# Side-chain replacements in a minibinder for a bacterial ester cyclase

The target is a bacterial ester cyclase.

Target sequence: MSTDNVALTHRWFEEVWNQGRVDAIDEMAAKDAVGHGQAEHGADIHGLEEFKPFVRSLRAAFPDIKITIDLSIAEGEHVAVHWHATMTHKGQFLDFAPTGKDVTITGTSIQRIVNGKIVEGWDNWDQLALLVQIGAVPTAKFLPRERQRRSA

Starting binder sequence: SRAAELQAIADELDRIAEKYPIGSPVMTYLVVIAYQIEMVNLSDPADRARVQAIARKMLSLFRDLDRRKGGKSADLRRAVELLEEAVRLLG

This is the structural model for those sequences.
Amino acid sequence: MSTDNVALTHRWFEEVWNQGRVDAIDEMAAKDAVGHGQAEHGADIHGLEEFKPFVRSLRAAFPDIKITIDLSIAEGEHVAVHWHATMTHKGQFLDFAPTGKDVTITGTSIQRIVNGKIVEGWDNWDQLALLVQIGAVPTAKFLPRERQRRSA
Amino acid sequence: SRAAELQAIADELDRIAEKYPIGSPVMTYLVVIAYQIEMVNLSDPADRARVQAIARKMLSLFRDLDRRKGGKSADLRRAVELLEEAVRLLG
């Protein structure tokens, strides 16, 4: 059970994200699956119809995304993974034009798997690091205002 | 002036951002769009169009989030209003 669930989580990252097989989402996730905080603005995603556009959009911006799982643990119905991703900003992301910059980020994901299907997911990924690396915002904007550099 | 109005919008977006946890998607996006508005080259139509597109995308995201919160967040509603004004001024 746990071994099968870990294998499903690894297939999810490989087929959906690394290979871009959007139809694999229907194969591996329940139709009414919930993705906590997975919408672009951080809201929950309910059902696969809300999730597929997110995957398509992100892969359009970063078509060479390569997620590597560095650690997997499982308990009961849950699988937790820590991963890193490498990618190049080659398409529109949040309507930022492609910059050609290389991006490396990390993330942690938890999936609940019931009867061989992902039914629920939690994802925390370093979106701020991505935005800084493509030049959308400097790190200084997140310091206290007295420490932020100002234009002459 | 247009520049002064856009700067005031960016400043207010930054103040709204401070009400959210550091690193949260809402805080992050408000800081990003405020920065882009501050740095826009108004004398360059391509740069105005670039930032306007980003602002339209942010507006879309914040409208959806405001709707999901049932219109109960004054901060989200205000952010939507500020983004609507920024899109107009960048046109």

Every structure and outcome here reflects how a computer model sees the interface, and none comes from an experiment.

Trial 1. The binder receives Met27Val, Tyr35Leu, Ala53Ser and Asp64Gln, and its predicted binding is far weaker. In the starting design, Met27 and Tyr35 of helix 2 rest against the target, the first on Phe142 and the second on Ala136, Val137, Pro138 and Lys141. In helix 3, Asp64 hydrogen-bonds to target His41, while Ala53 only grazes target Asp95. The variant has no reliable pose. Smaller side chains may leave nonpolar surface uncovered, but no single replacement can be blamed.

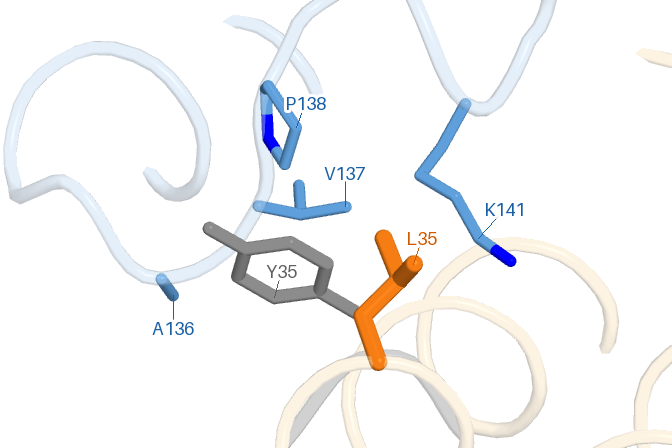
Tyr35Leu, overlaid on the earlier design's pose, beside target Ala136, Val137, Pro138 and Lys141, with the old side chain gray, the new one orange and target residues blue. In every panel, a dashed line is a polar contact in that particular model; some don't hold up in repeat predictions, and the text doesn't count them.

Trial 2. Leu61Ile, in helix 3, is predicted to be harmless, with no real gain. Isoleucine lies against target Glu40 and His41 just as leucine does, although binder Asp64 no longer packs against that histidine. The site seems to accept either nonpolar isomer. The starting design remains the best design so far.

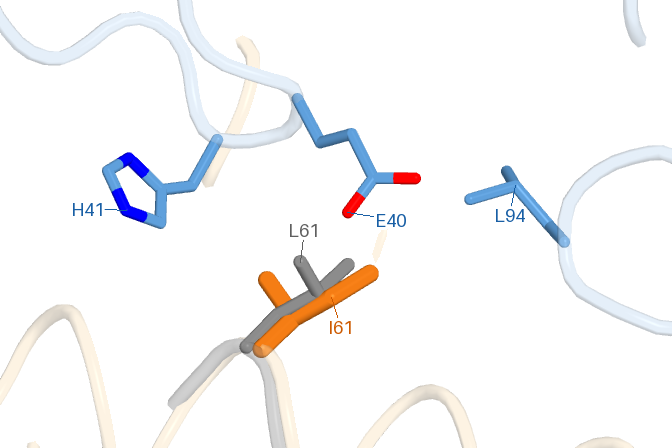
Leu61Ile near target Glu40, His41 and Leu94.

Trial 3. Lys57Arg, Met58Phe, Ser73Asp and Val87Ile together give a better predicted binder. In helix 3, Arg57 keeps the lysine's salt bridge to target Glu40 and its packing against target Leu94 and Asp95. Next to it, Met58 only brushes target Leu94, whereas Phe58 sits against both Leu94 and Phe96. Positions 73, in a loop, and 87, in helix 4, have no lasting target contact. Elsewhere, binder Tyr29 leaves target Leu131 and binder Arg68 leaves target Ala43. An aromatic ring covering a hydrophobic patch is a plausible source of the gain, though it is not tested alone. All four replacements are carried forward.

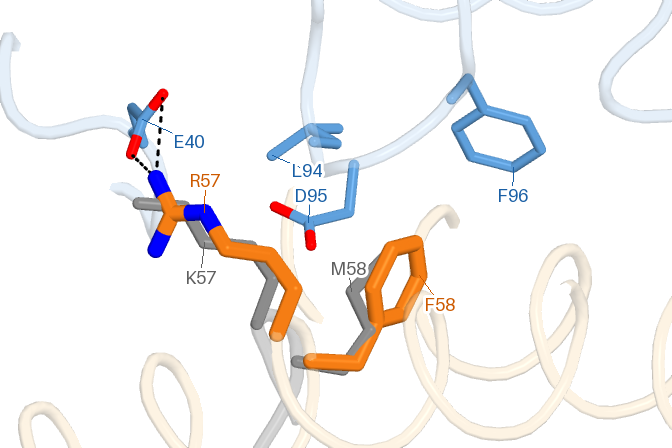
Lys57Arg and Met58Phe with target Glu40, Leu94, Asp95 and Phe96.

Trial 4. With Leu61Gln, predicted binding is weaker than in the best design so far. The leucine now touches target Glu40, His41 and Leu94 only lightly, and glutamine settles against His41. Meanwhile, binder Arg57 loses its salt bridge to target Glu40, and binder Tyr29 stops packing on target Gln127. Since isoleucine is tolerated here, the polar amide may be what unsettles these neighbors. Leu61 stays.

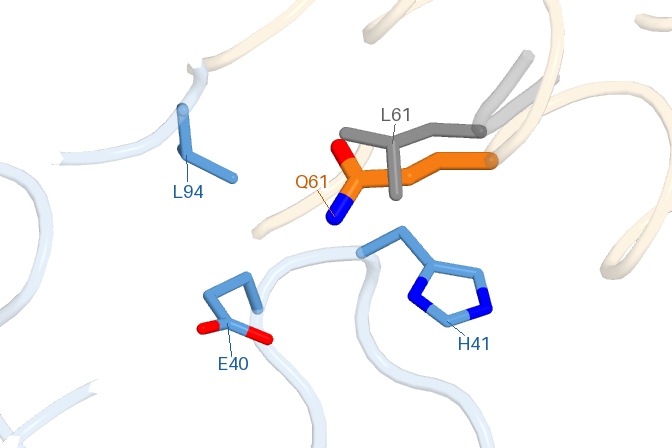
Leu61Gln beside target Glu40, His41 and Leu94.

Trial 5. Asp11Pro, in helix 1, is predicted to be neutral. The aspartate makes only glancing contact with target Arg145, and proline has no steady partner. Proline usually strains a helix, so the lack of a predicted penalty says little about the effect on folding. The replacement is not kept.

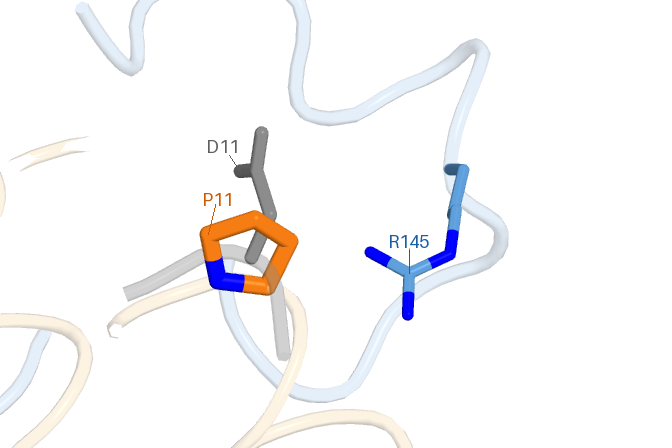
Asp11Pro and target Arg145.

Trial 6. Arg15Glu, also in helix 1, leaves predicted binding essentially unchanged. Both side chains only skim target Arg145, and elsewhere binder Arg68 regains target Ala43. A negative charge near an arginine might seem attractive, but no salt bridge forms, perhaps because the position is too peripheral. Arg15 is retained.

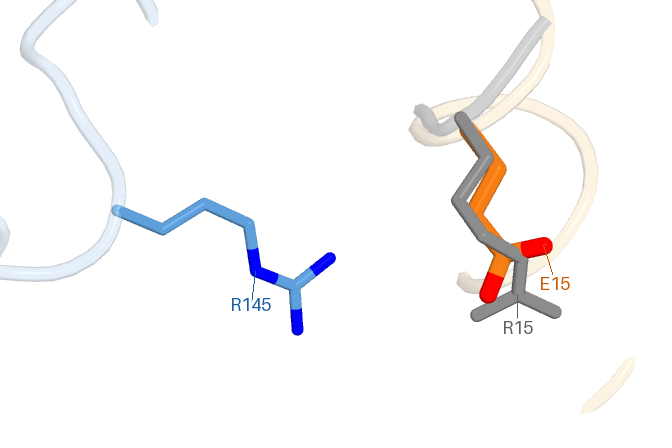
Arg15Glu and target Arg145.

Trial 7. Ile54Leu, in helix 3, is predicted to be harmful. Both residues lie against target Asp95 and Phe96, so the contacts do not explain the result. Isoleucine branches closer to the backbone and may fit this spot more closely. It stays in place.

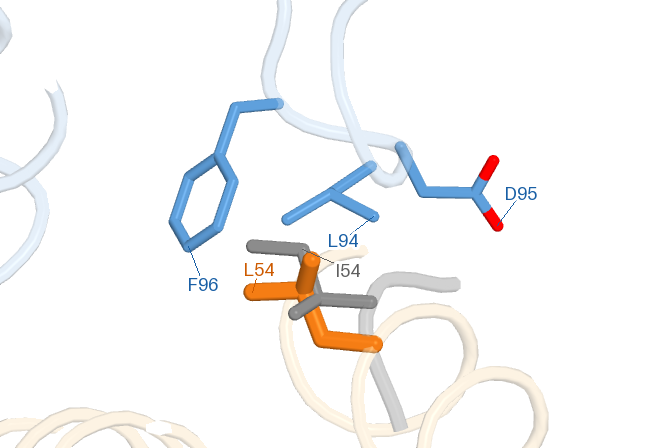
Ile54Leu against target Leu94, Asp95 and Phe96.

Trial 8. Tyr29Leu, in helix 2, makes predicted binding stronger. The tyrosine hydrogen-bonds to the backbone of target Glu40 and to target Gln127, and it packs among those residues, His41 and Leu94. Leucine keeps only His41. Binder Arg68 regains target Ala43, but the salt bridge from binder Arg57 to target Glu40 disappears, as does the packing of binder Tyr35 on target Ala136 and of binder Asp64 on target His41. A contact tally would therefore point the wrong way. Possibly the bulky ring crowds the site, and a compact nonpolar side chain lets the helix sit more comfortably. This variant becomes the best design so far.

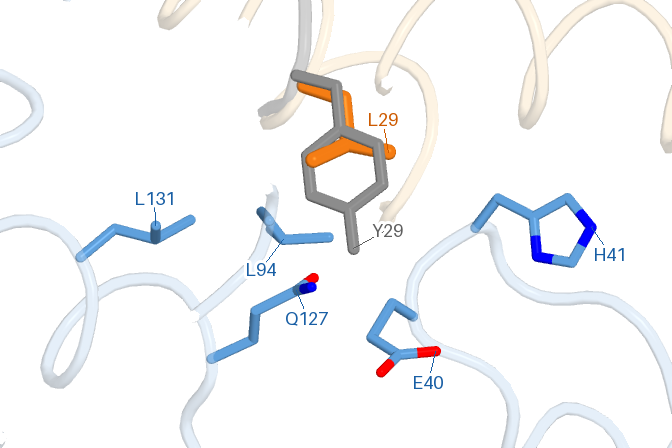
Tyr29Leu among target Glu40, His41, Leu94, Gln127 and Leu131.

Trial 9. Lys69Glu, in helix 3, makes no appreciable difference to predicted binding. Neither side chain holds a contact with the target, which probably explains why reversing the charge matters so little. Lys69 is kept.

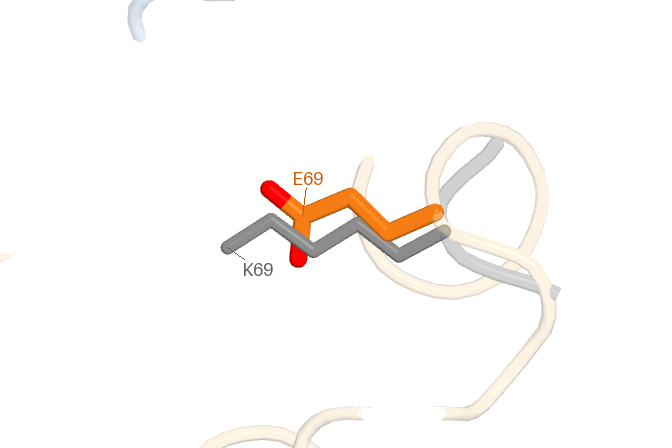
Lys69Glu, with no target residue near enough to be drawn.

Trial 10. Glu38Asp, Arg57Glu and Asp64Ser produce a much poorer predicted binder. Beforehand, binder Glu38 in helix 2 pairs with target Lys141, Arg57 lies along target Leu94 and Asp95, and Asp64 hydrogen-bonds to target His41. Afterward, the binder cannot be placed with confidence. Shorter side chains may fall short of their partners, and Glu57 would bring negative charge near the target's acidic Glu40 and Asp95. These possible causes cannot be separated, and the set is dropped.

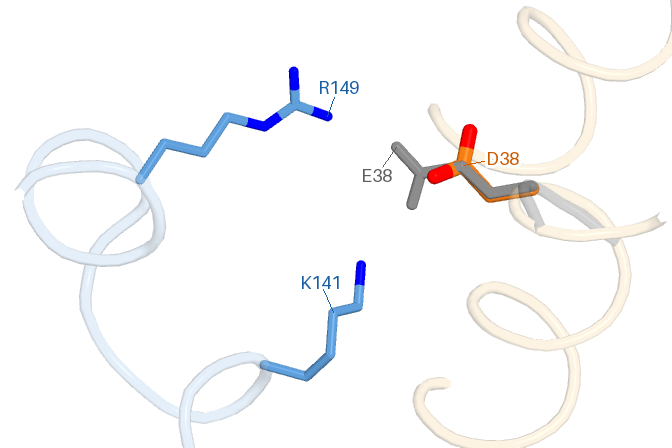
Glu38Asp, overlaid on the earlier design's pose, with target Lys141 and Arg149.

Trial 11. Val32Tyr, in helix 2, is predicted to be very harmful. Valine nestles against target Phe96 and Val137, whereas the tyrosine variant has no dependable pose. Because this replacement stands alone, it points directly to a sensitive position, probably a snug hydrophobic site with no room for a large ring. Val32 stays.

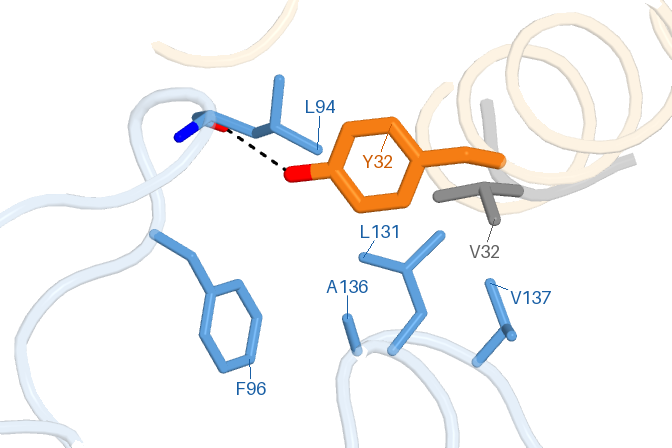
Val32Tyr among target Leu94, Phe96, Leu131, Ala136 and Val137.

Trial 12. After Leu29Gln, Val32Met and Arg68Leu, predicted binding is much weaker. Binder Leu29 ordinarily meets target His41, and Val32 meets target Phe96 and Val137. Arg68, in helix 3, touches target Ala43 and hydrogen-bonds to the backbone of target Asp44, which a leucine side chain cannot do. No convincing complex emerges. Methionine may overfill the valine's site, as tyrosine seems to, but the other replacements could matter as much. None is kept.

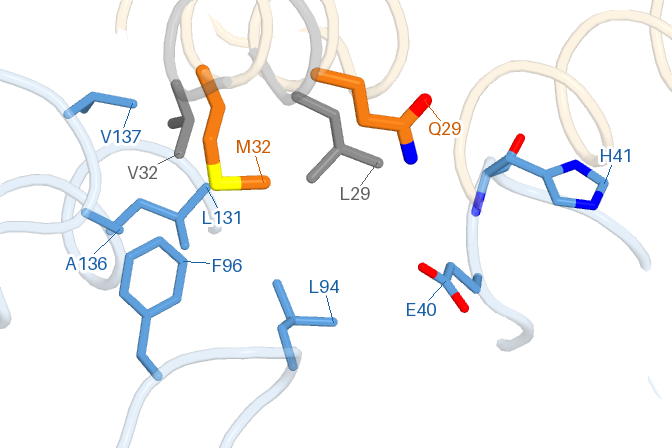
Val32Met and Leu29Gln with target Glu40, His41, Leu94, Phe96, Leu131, Ala136 and Val137.

Trial 13. Combining Tyr35Asp, Leu65Val and Arg68Phe gives a far poorer predicted binder. In the best design so far, Tyr35 covers target Val137, Pro138 and Lys141, Leu65 in helix 3 leans on target His41, and Arg68 reaches target Ala43 and Asp44. The variant's placement is uncertain. A short, charged aspartate is an unlikely substitute for a ring on a largely nonpolar surface, though the helix 3 replacements may also contribute. The set is discarded.

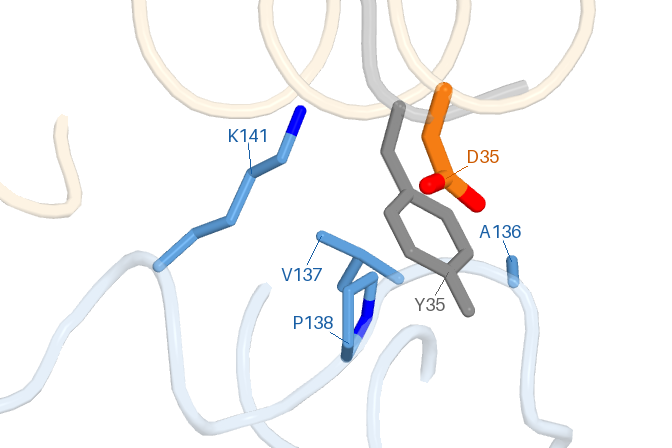
Tyr35Asp beside target Ala136, Val137, Pro138 and Lys141.

Trial 14. The combination of Met27Tyr, Lys72Arg and Leu76Asp is predicted to be helpful. Tyr27 takes over methionine's contact with target Phe142, placing one aromatic ring against another. Positions 72, in a loop, and 76, in helix 4, have no steady target partner. Binder Thr28 gains target Gln127 and Tyr35 recovers target Ala136, while binder Tyr35 and Glu38 both lose target Lys141. The aromatic pairing may help helix 2 settle, but indirect effects of the other replacements remain possible. All three are carried forward.

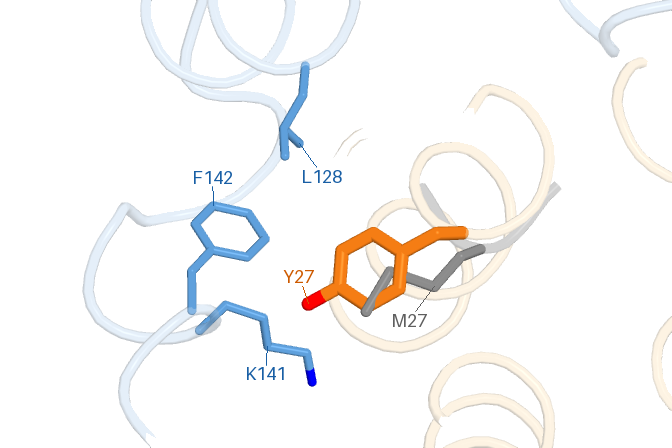
Met27Tyr near target Leu128, Lys141 and Phe142.

Trial 15. Ile54Tyr, Arg57Lys and Leu61Ile, all in helix 3, are together predicted to be severely harmful. The outgoing residues rest on target Asp95 and Phe96, on Leu94 and Asp95, and on His41, respectively. The variant finds no trustworthy pose. Lys57 and Ile61 are both accommodated in earlier designs, while even leucine is unfavorable at position 54, so suspicion falls on the bulky Tyr54 without proof. The best design so far stands.

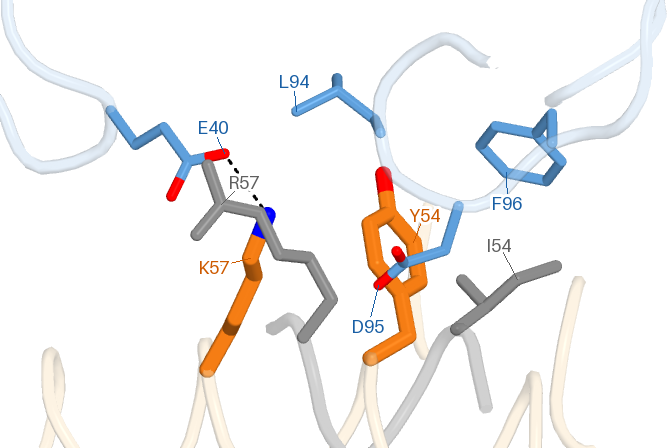
Ile54Tyr and Arg57Lys with target Glu40, Leu94, Asp95 and Phe96.

Trial 16. With Ala8Arg, Pro25Lys, Asn41Asp and Ala53Arg, the design is a poorer predicted binder. Lys25, in helix 2, preserves proline's packing on target His41 and Gly42 and adds hydrogen bonds to the backbone of target Gly37, Gln38 and Ala39. Binder positions 8 and 41 stay clear of the target, and position 53 still only grazes target Asp95. Binder Arg57 regains its salt bridge to target Glu40, but Thr28 loses target Gln127 and Tyr35 loses target Ala136. The added polar contacts may come at the expense of how helix 2 sits, though the cause is not isolated. The replacements are set aside.

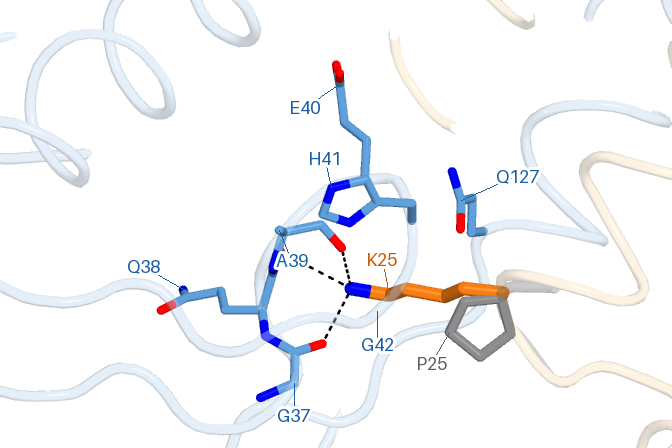
Pro25Lys with target Gly37 through Gly42 and Gln127.

Trial 17. Tyr35Phe, Gln36Tyr, Phe58Tyr and Asp64Tyr make predicted binding far weaker. Before the change, Tyr35 covers target Ala136 through Pro138, and its helix 2 neighbor Gln36 touches target Phe96 and hydrogen-bonds to the backbone of Ala136. Phe58 lies on target Leu94 and Phe96, and Asp64 bonds to target His41. The variant's pose is unresolved. New rings could crowd the interface, and a hydroxyl at position 58 may suit its nonpolar partners poorly. None of the four is kept.

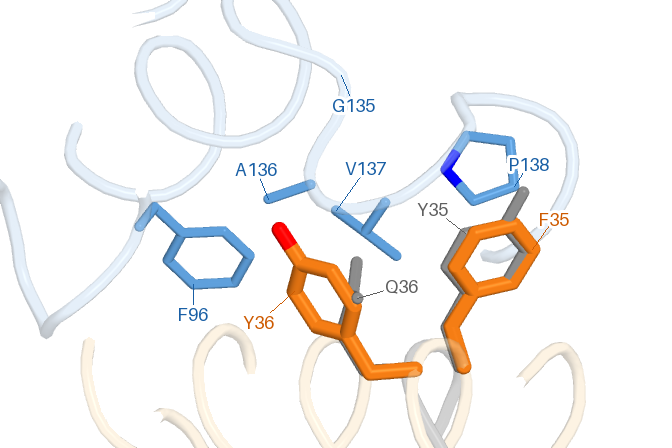
Tyr35Phe and Gln36Tyr, overlaid on the earlier design's pose, with target Phe96 and Gly135 through Pro138.

Trial 18. Asp14Gln, Val26Asn and Tyr35Phe yield a much poorer predicted binder. In helix 1, Asp14 forms a salt bridge with target Lys141 and a backbone hydrogen bond with target Arg145, whereas Gln14 only hydrogen-bonds to Lys141. Position 26 brushes target His41 either way. Phe35 retains the tyrosine's contacts and adds target Lys141, which binder Glu38 also regains, while binder Thr28 loses target Gln127. Removing the charge at position 14 may be costly, but these modest shifts do not fully explain so large a decline. The variant is rejected.

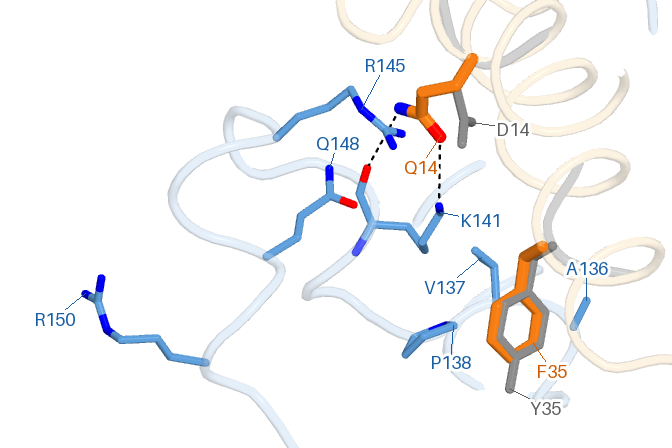
Tyr35Phe and Asp14Gln with target Ala136, Val137, Pro138, Lys141, Arg145, Gln148 and Arg150.

The best design overall comes from trial 14 and carries Met27Tyr, Tyr29Leu, Lys57Arg, Met58Phe, Lys72Arg, Ser73Asp, Leu76Asp and Val87Ile. It is a far better predicted binder than the starting design, with a confidently modelled interface.

Final binder sequence: SRAAELQAIADELDRIAEKYPIGSPVYTLLVVIAYQIEMVNLSDPADRARVQAIARRFLSLFRDLDRRKGGRDADDRRAVELLEEAIRLLG

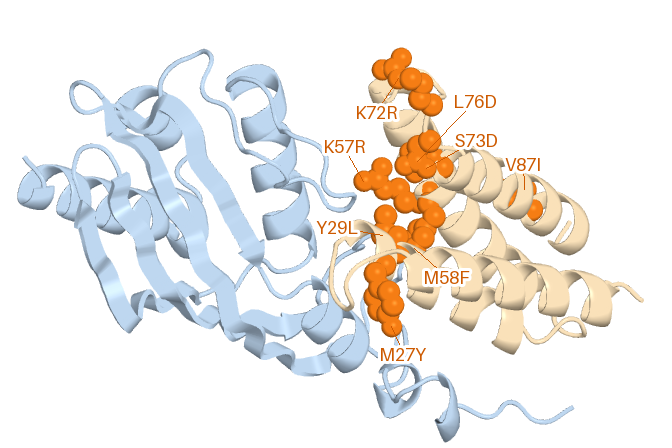
The whole final complex, with the target pale blue, the binder pale orange and the side chains that differ from the start as orange spheres.

The predictions favor a closely fitted nonpolar center supplied by binder helices 2 and 3. Target Leu94, Phe96, Leu131 and Val137 are covered by a small valine at binder position 32, isoleucine at 54 and phenylalanine at 58. Tyrosines at 27 and 35 meet target Phe142 and Ala136 through Pro138, respectively, with Gln36 bonding to the target backbone alongside. Around target His41, the favored binder has Pro25, aliphatic residues at 29, 61 and 65, and the hydrogen-bonding Asp64. At the edges, binder Asp11, Asp14, Glu18 and Glu38 complement the target's basic Lys141, Arg145 and Arg150, and binder Arg57 lies along target Leu94 and Asp95.

Single replacements give the firmest guidance: the predictions disfavor tyrosine at 29 or 32, leucine at 54 and glutamine at 61. Every variant that changes Tyr35 or Arg68 also fares much worse in the predictions, though always alongside other replacements. Charge reversals at the fringe bring no predicted gain, and extra hydrogen bonds appear to count for less than side chains of fitting size and shape.